# Reading a Binder Interface Position by Position: A Three-Helix Face on a Strand-Rich Target

The target is a DUF5605 domain-containing protein from Actinomycetes; the sequence used may be only one domain of it. The binder is a minibinder of 89 residues.

Target sequence: MPDGRIDPLPSDWDAPWGGSGGVQLVYFGFNRPRFRTIVRDPADEWIVDVVDTWGMTVTRVPGVFSGSFRVELPARQFMAIRLTKVLS

Starting binder sequence: DNELEKIFEDLRNGKFKDKEEVIEAFKKLLSDFDSEYSPEFVKAIKGLGMEQAIPLGRLLAILIIDAEDPDEVKEIVSAIYKIFKKMAQ

Folding the sequences together gives this model.
């Protein structure tokens, strides 16, 4: 299963991921990504949350995602994305 | 009366004198789950600057509060631990 990353900037490619089951998390640290394209097995479905550690908010991206999808980010430091697998 | 709410507020305001106070906040966040932390976890936090330690504490706190059940919390803690290990190399 691919980790799913298609980034416009090379520095955003190596952001640390954690998790292996139904919850996956990536933390961008000092980077200021405008977006991330995530690629997962098309058979899996995901709920996507954008986490702003500066504002201490979790914002649900509306919808359920599969395959290749783009997650918009606010170009700020200390952002994270949480993927939660939809279980059938 | 919610200890997580107090920790959350301290993290939001960044009111920590040093890394030891941040480490104590992490220990309190983890203790609610009878979770163990490894000496490597503490070492990783000490190896980071305050600029990274505080946002990572915020990340743990907000995701634990947002979690729906204890199993989800365990997955979140495990995921953040792996992120910490990668950053602290």
């Amino acid at each position: 299963m691919p980790d799913g990353r298609i980034d416009p900037l090379p520095s955003d490619w190596d952001a640390p991921w954690g998790g292996s089951g139904g919850v996956q998390l990536v933390y961008f640290g000092f980077n200021r990504p405008r977006f991330r394209t995530i690629v997962r097995d098309p058979a899996d479905e995901w709920i996507v949350d954008v986490v702003d550690t500066w504002g201490m908010t979790v914002t649900r991206v509306p919808g359920v995602f599969s395959g290749s999808f783009r997650v918009e980010l606010p170009a700020r430091q200390f952002m994270a994305i949480r993927l939660t697998k939809v279980l059938s | 009366d919610n200890e997580l709410e107090k920790i959350f507020e301290d993290l939001r305001n960044g009111k920590f004198k040093d890394k030891e106070e941040v480490i104590e906040a992490f220990k309190k966040l983890l203790s609610d789950f009878d979770s163990e932390y490894s000496p490597e976890f503490v070492k990783a936090i000490k190896g980071l600057g305050m600029e990274q330690a505080i946002p990572l504490g915020r990340l743990l706190a907000i995701l634990i509060i947002d979690a729906e059940d204890p199993d989800e919390v365990k997955e979140i803690v495990s995921a953040i631990y792996k992120i910490f290990k990668k950053m602290a190399q």

Every structure and every outcome in these notes is computed by a predictive model; nothing here has been measured at the bench.

The site on the target is built mostly from strands. Its middle is greasy: L25, Y27, V51, M56, V58 and A80 offer carbon-rich surface. Around it lie the aromatic residues W17, W54, F30 and F78, a glycine-rich stretch (G18, G19, G21, G22) with exposed backbone, and one charged residue, R82.

The binder meets this surface with three helices. Helix 4 runs through the middle, with L56, L59, I62 and L63 on the greasy strands and D66 in a salt bridge with R82. Helix 5 lies alongside, over P16, W17, G18 and L25. Helix 1 touches the edge at M56 through F8 and R12.

Each mutant below is compared with the parent sequence, meaning the best design so far. At the outset, that is the starting binder. A useful exercise is to guess each outcome from the old residue's surroundings before reading on.

## The middle of helix 4: L63 and L56

The first substitution is L63F. In the parent sequence, the binder's L63 rests against the target's L25 and R82, where the greasy center meets the charged edge.

L63F likely makes the binder looser than the parent sequence, which therefore stays as it is. F63 still touches L25 and R82 and also reaches V51, while the binder's E75 loses its hydrogen bond to the backbone of G22. More contact does not mean a better prediction here. A plausible reading is that the ring is too bulky for a place that leucine fills well.

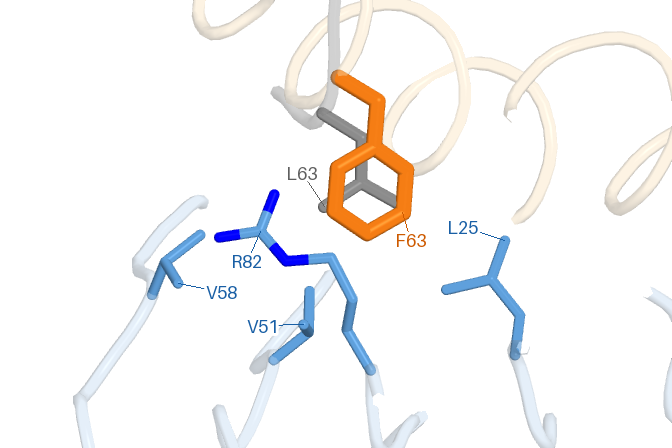
Close-up of L63F, with the old side chain in gray, the new one in orange and the target's L25, V51, V58 and R82 in blue. The close-ups each come from a single predicted structure, whose polar contacts are dashed; the discussion ignores those that don't recur across predictions.

The next mutant is L56V, one helical turn below L59 and L63's neighborhood. The binder's L56 lies against the target's Y27.

For L56V, the predicted affinity shows a loss, and L56 is retained. V56 still meets Y27, so the list of contacts does not explain the result. Valine is smaller than leucine, and it may simply cover less of the tyrosine.

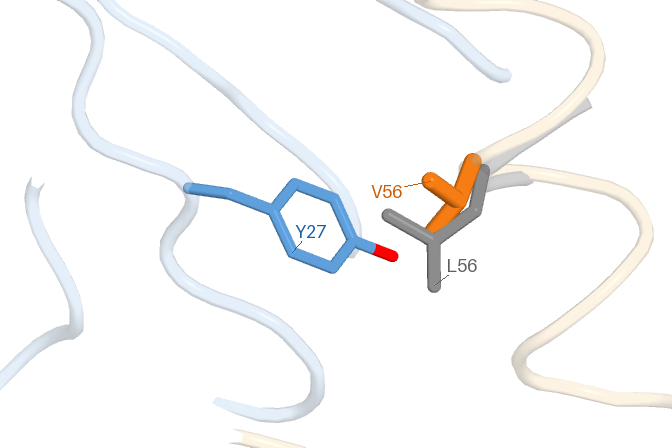
Close-up of L56V, showing the target's Y27.

## Helix 5 and helix 1: A79 and F8

A79Y puts a large aromatic residue on helix 5. The binder's A79 is a small residue sitting over the target's G18 and L25.

Compared with the parent sequence, A79Y is predicted to preserve affinity for the target, so the parent does not change. Y79 gains a good deal: hydrogen bonds to the backbone of P16 and Y27, and contact with W17, G18, L25, V26 and Y27. Elsewhere, the binder's Q52 loses its hydrogen bond to Y27, L63 no longer touches R82, and E75 loses its hydrogen bond to the backbone of G22. The likely lesson is one of balance, with new contacts paid for by old ones.

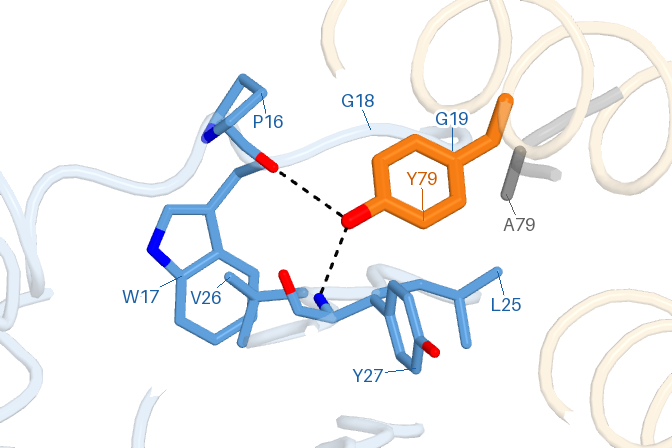
Close-up of A79Y, showing the target's P16, W17, G18, G19, L25, V26 and Y27.

F8Y adds a hydroxyl group to a ring on helix 1. The binder's F8 touches the target's M56 at the rim of the site.

The binder bearing F8Y is predicted to stick to the target as well as the parent sequence does, and F8 remains. Y8 keeps the same contact with M56. The two side chains are close in size and both aromatic, which probably explains why the exchange matters so little.

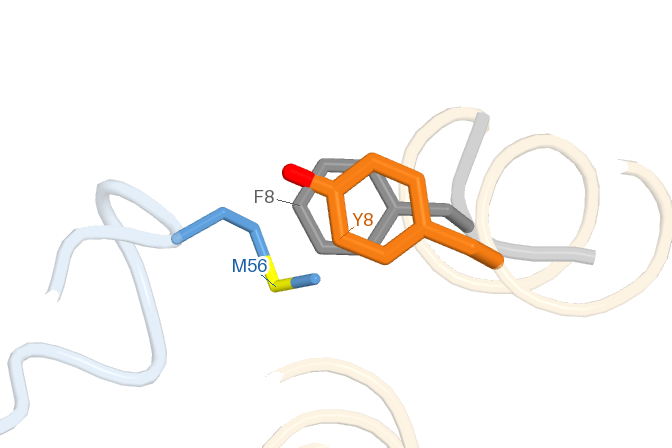
Close-up of F8Y, showing the target's M56.

## The two ends of helix 4's contact face: D66 and P55

D66W replaces an acid with a large aromatic residue. The binder's D66 forms a salt bridge with the target's R82, the only charged residue at the site.

D66W on this target is a probable impairment, and D66 stays in the parent sequence. W66 makes no lasting contact with the target. The simplest inference is that the site misses the negative charge that paired with R82, and tryptophan offers nothing in its place.

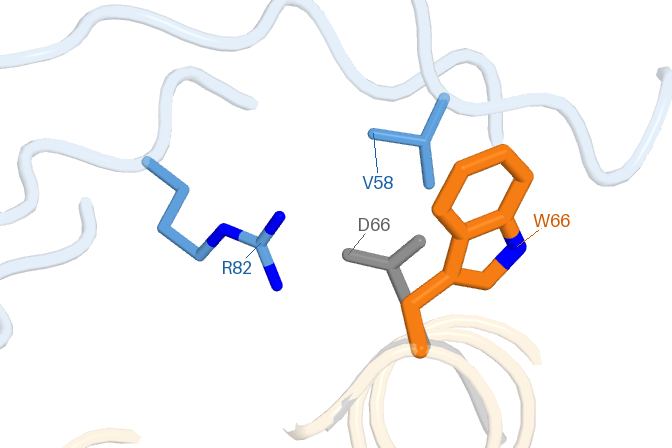
Close-up of D66W, showing the target's V58 and R82.

At the other end of the helix, P55A trims a proline to alanine. The binder's P55 rests on the target's F78.

P55A likely makes the binder tighter than the parent sequence, so A55 is carried forward into every later mutant. A55 keeps F78 and adds Y27, and the neighboring Q52 now also lies against Y27. There are costs: E51 leaves F30, and E75 loses its hydrogen bonds to the backbone of G22 and V23. One possible reason for the gain is that the smaller side chain lets this part of the helix sit better against Y27.

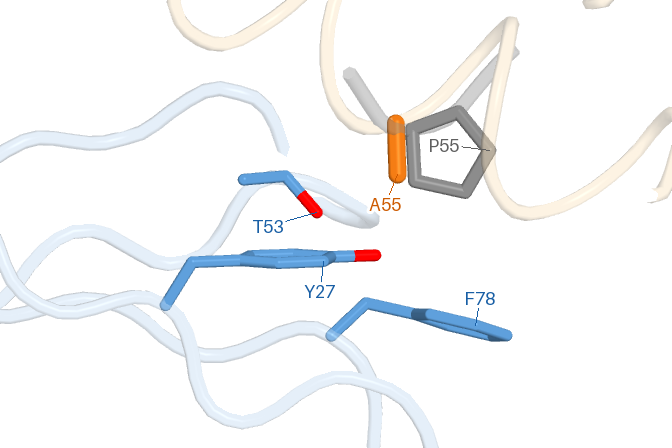
Close-up of P55A, showing the target's Y27, T53 and F78.

## Charged and polar positions at the margins: R58, K86 and E75

The next mutant joins two substitutions, R58E/K86Y. On helix 4, the binder's R58 lies over the target's T53 and M56. On helix 5, K86 touches P16 and makes a hydrogen bond to the backbone of W17.

For R58E/K86Y, the predicted affinity shows a large loss, and both original residues stay. E58 keeps M56 but not T53; Y86 keeps P16 but not the hydrogen bond to W17; A55 loses its contact with Y27. Both substitutions remove a positive charge and both cost a contact, so either may be to blame. This mutant cannot divide the loss between them.

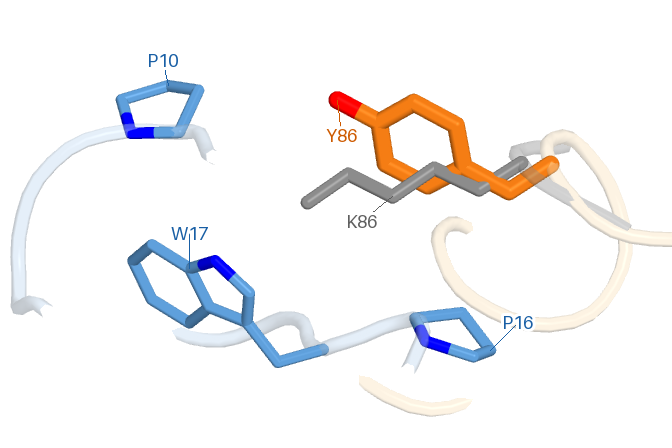
Close-up of K86Y, showing the target's P10, P16 and W17.

E75D shortens an acid while keeping its charge. In the current parent sequence, the binder's E75 only touches the target's V23.

Compared with the parent sequence, E75D is predicted to enhance affinity for the target, and D75 joins A55 in the parent. D75 makes a hydrogen bond to S20 and touches both S20 and V23. The shorter acid probably suits this spot because it can pair with the serine while staying close to V23.

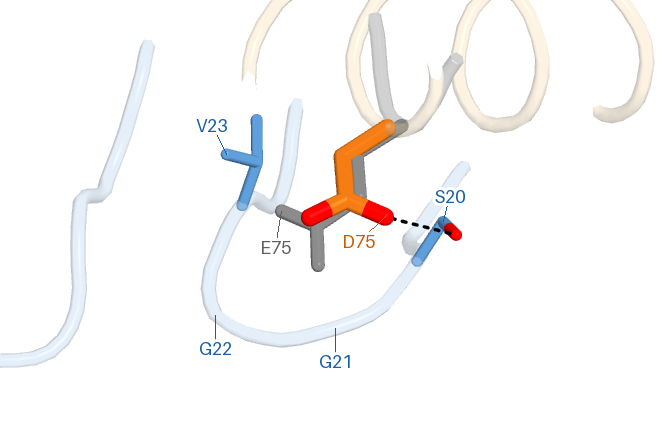
Close-up of E75D, showing the target's S20, G21, G22 and V23.

## Back to the center of helix 4: L63 and I62

L63Y returns to a position already tested with phenylalanine. The binder's L63 still sits against the target's L25 and R82.

The binder bearing L63Y is predicted to stick to the target far worse than the parent sequence, and leucine holds its place. Y63 touches the same two residues, so the contacts themselves do not account for so large a drop. Together with L63F, the result suggests that a large ring is poorly accommodated here.

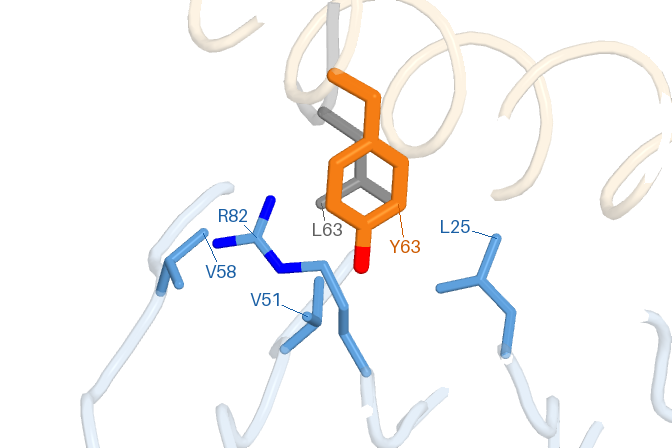
Close-up of L63Y, showing the target's L25, V51, V58 and R82.

I62E places a negative charge in the greasy middle. The binder's I62 is surrounded by the target's V51, M56 and V58.

I62E on this target is a probable severe impairment, and I62 remains. E62 keeps only M56, though the binder's I54 picks up a contact with the target's W54. The inference is direct: a charged side chain is a poor partner for a hydrophobic patch, and the new contact at the edge does not make up for it.

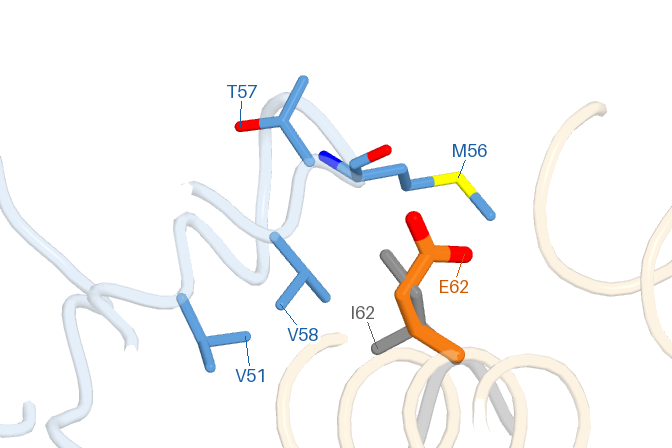
Close-up of I62E, showing the target's V51, M56, T57 and V58.

## The rim: E51, S78 and L11

E51I/S78Y makes two changes that add hydrophobic surface. The binder's E51, on helix 4, lies against the target's W54 and F78. S78, on helix 5, only grazes S20.

E51I/S78Y likely makes the binder looser than the parent sequence, which is kept. I51 holds on to F78 but leaves W54, and Y78 comes no closer to S20 than the serine did. The lost W54 contact may contribute, but the pair does not show which substitution does the harm.

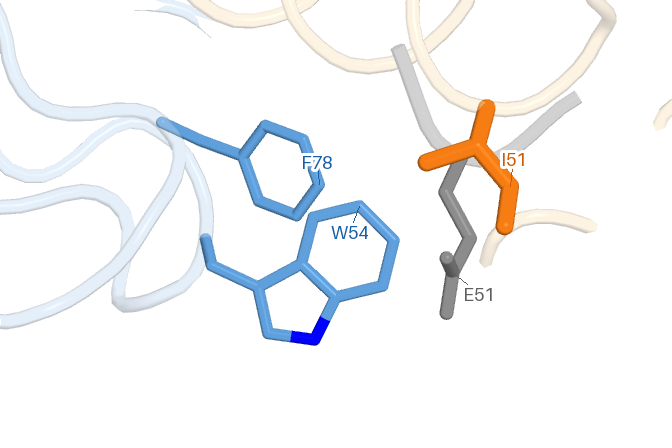
Close-up of E51I, showing the target's W54 and F78.

L11Y moves to helix 1. The binder's L11 sits at the very edge of the site, with only a marginal contact to the target's M56.

For L11Y, the predicted affinity shows a loss, and L11 stays. Y11 has no lasting contact with the target, and its neighbor R12 loses M56 too, while R58 gains a hydrogen bond to the backbone of W54. The larger, more polar side chain may disturb how helix 1 sits near M56.

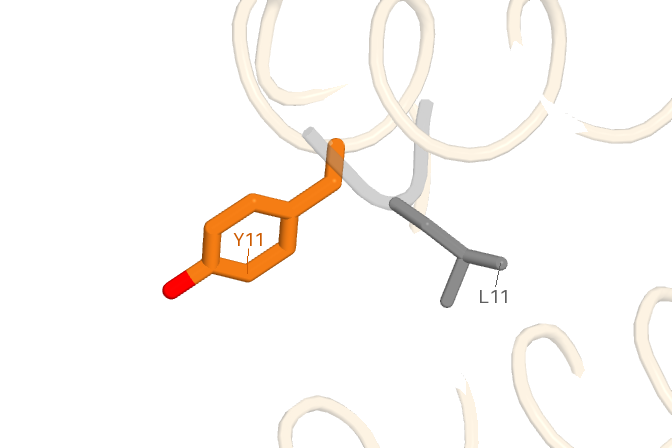
Close-up of L11Y, with the old binder laid onto the new pose and no target residue close enough to be drawn.

E51I comes up again, now in the mutant E51I/D69S. The binder's E51 is still against the target's W54 and F78, while D69 lies in a loop away from the target.

Compared with the parent sequence, E51I/D69S is predicted to preserve affinity for the target, and neither substitution is adopted. I51 again keeps F78 and loses W54, and S69 touches nothing on the target. Since E51I is tolerated in this company, S78Y becomes the likelier source of the earlier loss, though neither has been tested alone.

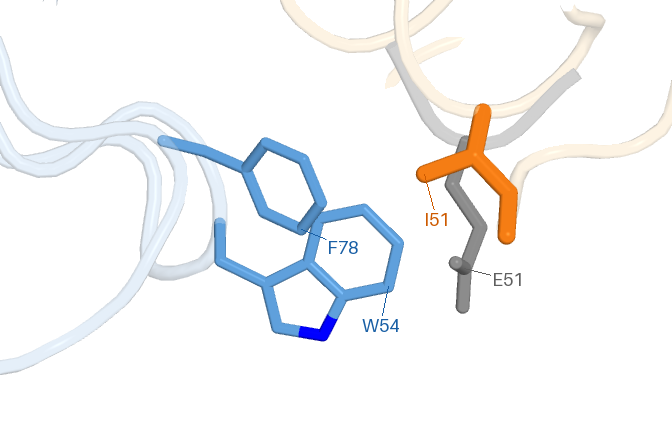
Close-up of E51I from the mutant E51I/D69S, showing the target's W54 and F78.

## Helix 4 once more: L59, Q52 and I62

L59H puts a polar ring at the heart of the helix. The binder's L59 lies against the target's V51, T53 and A80.

The binder bearing L59H is predicted to stick to the target far worse than the parent sequence, so L59 is retained. H59 keeps T53 but loses V51 and A80; R58 gains a hydrogen bond to the backbone of W54. Histidine is more polar than leucine and is probably a poor match for the greasy surface it faces.

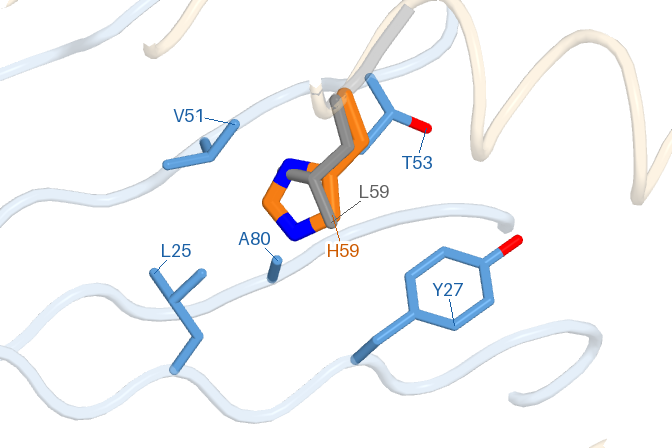
Close-up of L59H, showing the target's L25, Y27, V51, T53 and A80.

N2Y/Q52D pairs a distant position with a central one. The binder's N2, on helix 1, has no lasting contact with the target. Q52, on helix 4, makes a hydrogen bond to the target's Y27 and touches Y27 and F30.

N2Y/Q52D on this target is a probable wash, and the parent sequence stands. Y2 still finds no partner. D52 keeps the hydrogen bond and the contact with Y27 but gives up F30. Holding on to the tyrosine probably matters more than reaching the phenylalanine.

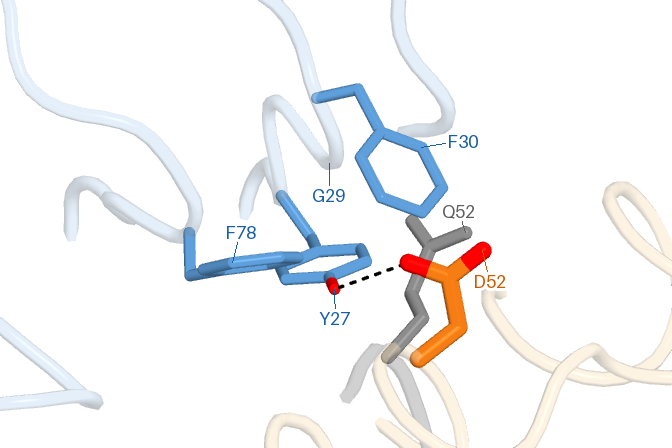
Close-up of Q52D, showing the target's Y27, G29, F30 and F78.

Q52D/I62V combines that same acid with a small trim in the center. The binder's Q52 again bonds to the target's Y27 and touches F30, and I62 lies among V51, M56 and V58.

Q52D/I62V likely makes the binder tighter than the parent sequence, and both substitutions are carried forward. D52 keeps its hydrogen bond and contact with Y27. V62 keeps M56 and V58, and trades V51 for T57. Nearby, R12 gains a hydrogen bond to the backbone of G55, and E51 reaches F30. Valine stays hydrophobic, which fits the patch that glutamate did not. Q52D makes no visible difference alongside N2Y, so I62V may matter more, but the pair does not settle it.

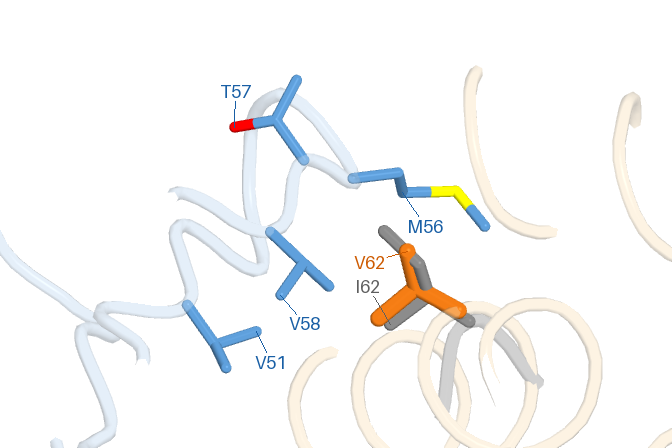
Close-up of I62V, showing the target's V51, M56, T57 and V58.

## The resulting interface

The best design overall is this last mutant, which carries P55A, E75D, Q52D and I62V. It is predicted to bind far better than the starting binder, and the model places its interface with confidence.

Final binder sequence: DNELEKIFEDLRNGKFKDKEEVIEAFKKLLSDFDSEYSPEFVKAIKGLGMEDAIALGRLLAVLIIDAEDPDEVKDIVSAIYKIFKKMAQ

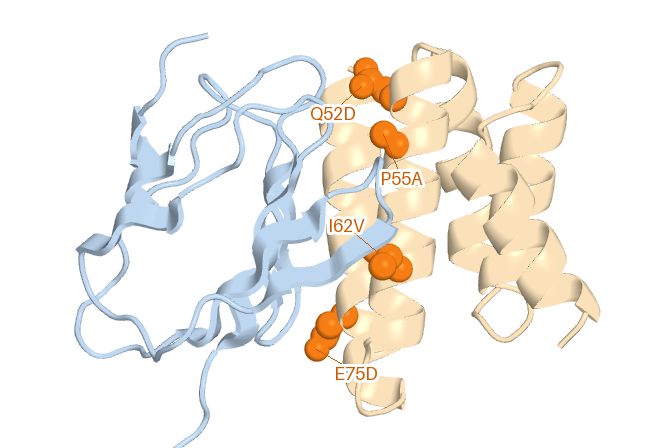
The whole final complex, with the target in pale blue, the binder in pale orange and the side chains that differ from the start as orange spheres.

## What this target wants from a binder

The predictions favor a hydrophobic core on helix 4. Positions 56, 59 and 63 do best with leucine, facing the target's Y27, V51, A80 and L25. Valine at 56, histidine at 59 and either aromatic ring at 63 all lose. Position 62 needs a hydrophobic side chain against M56 and V58: isoleucine serves, valine appears in the best design, and glutamate fails badly.

Charge belongs where it has a partner. An acid at 66 pairs with R82, and tryptophan there loses. At 75, aspartate is favored over glutamate, with S20 as its partner. At 52, glutamine and aspartate both keep the hydrogen bond to Y27. R58 and K86 are best left alone, although their replacements were tested only together.

Small is better at 55, where alanine outranks proline. Some positions are forgiving: phenylalanine or tyrosine at 8, and alanine or tyrosine at 79. Isoleucine at 51 is tolerated beside D69S but not beside S78Y, so it remains uncertain. L11 is worth keeping despite its slight contact.

Above all, the predictions advise against charged or polar groups over the greasy strands, against bulky rings at 63, and against judging a substitution by added contacts alone. L63F and A79Y both reach more of the target, and neither is predicted to improve the binder.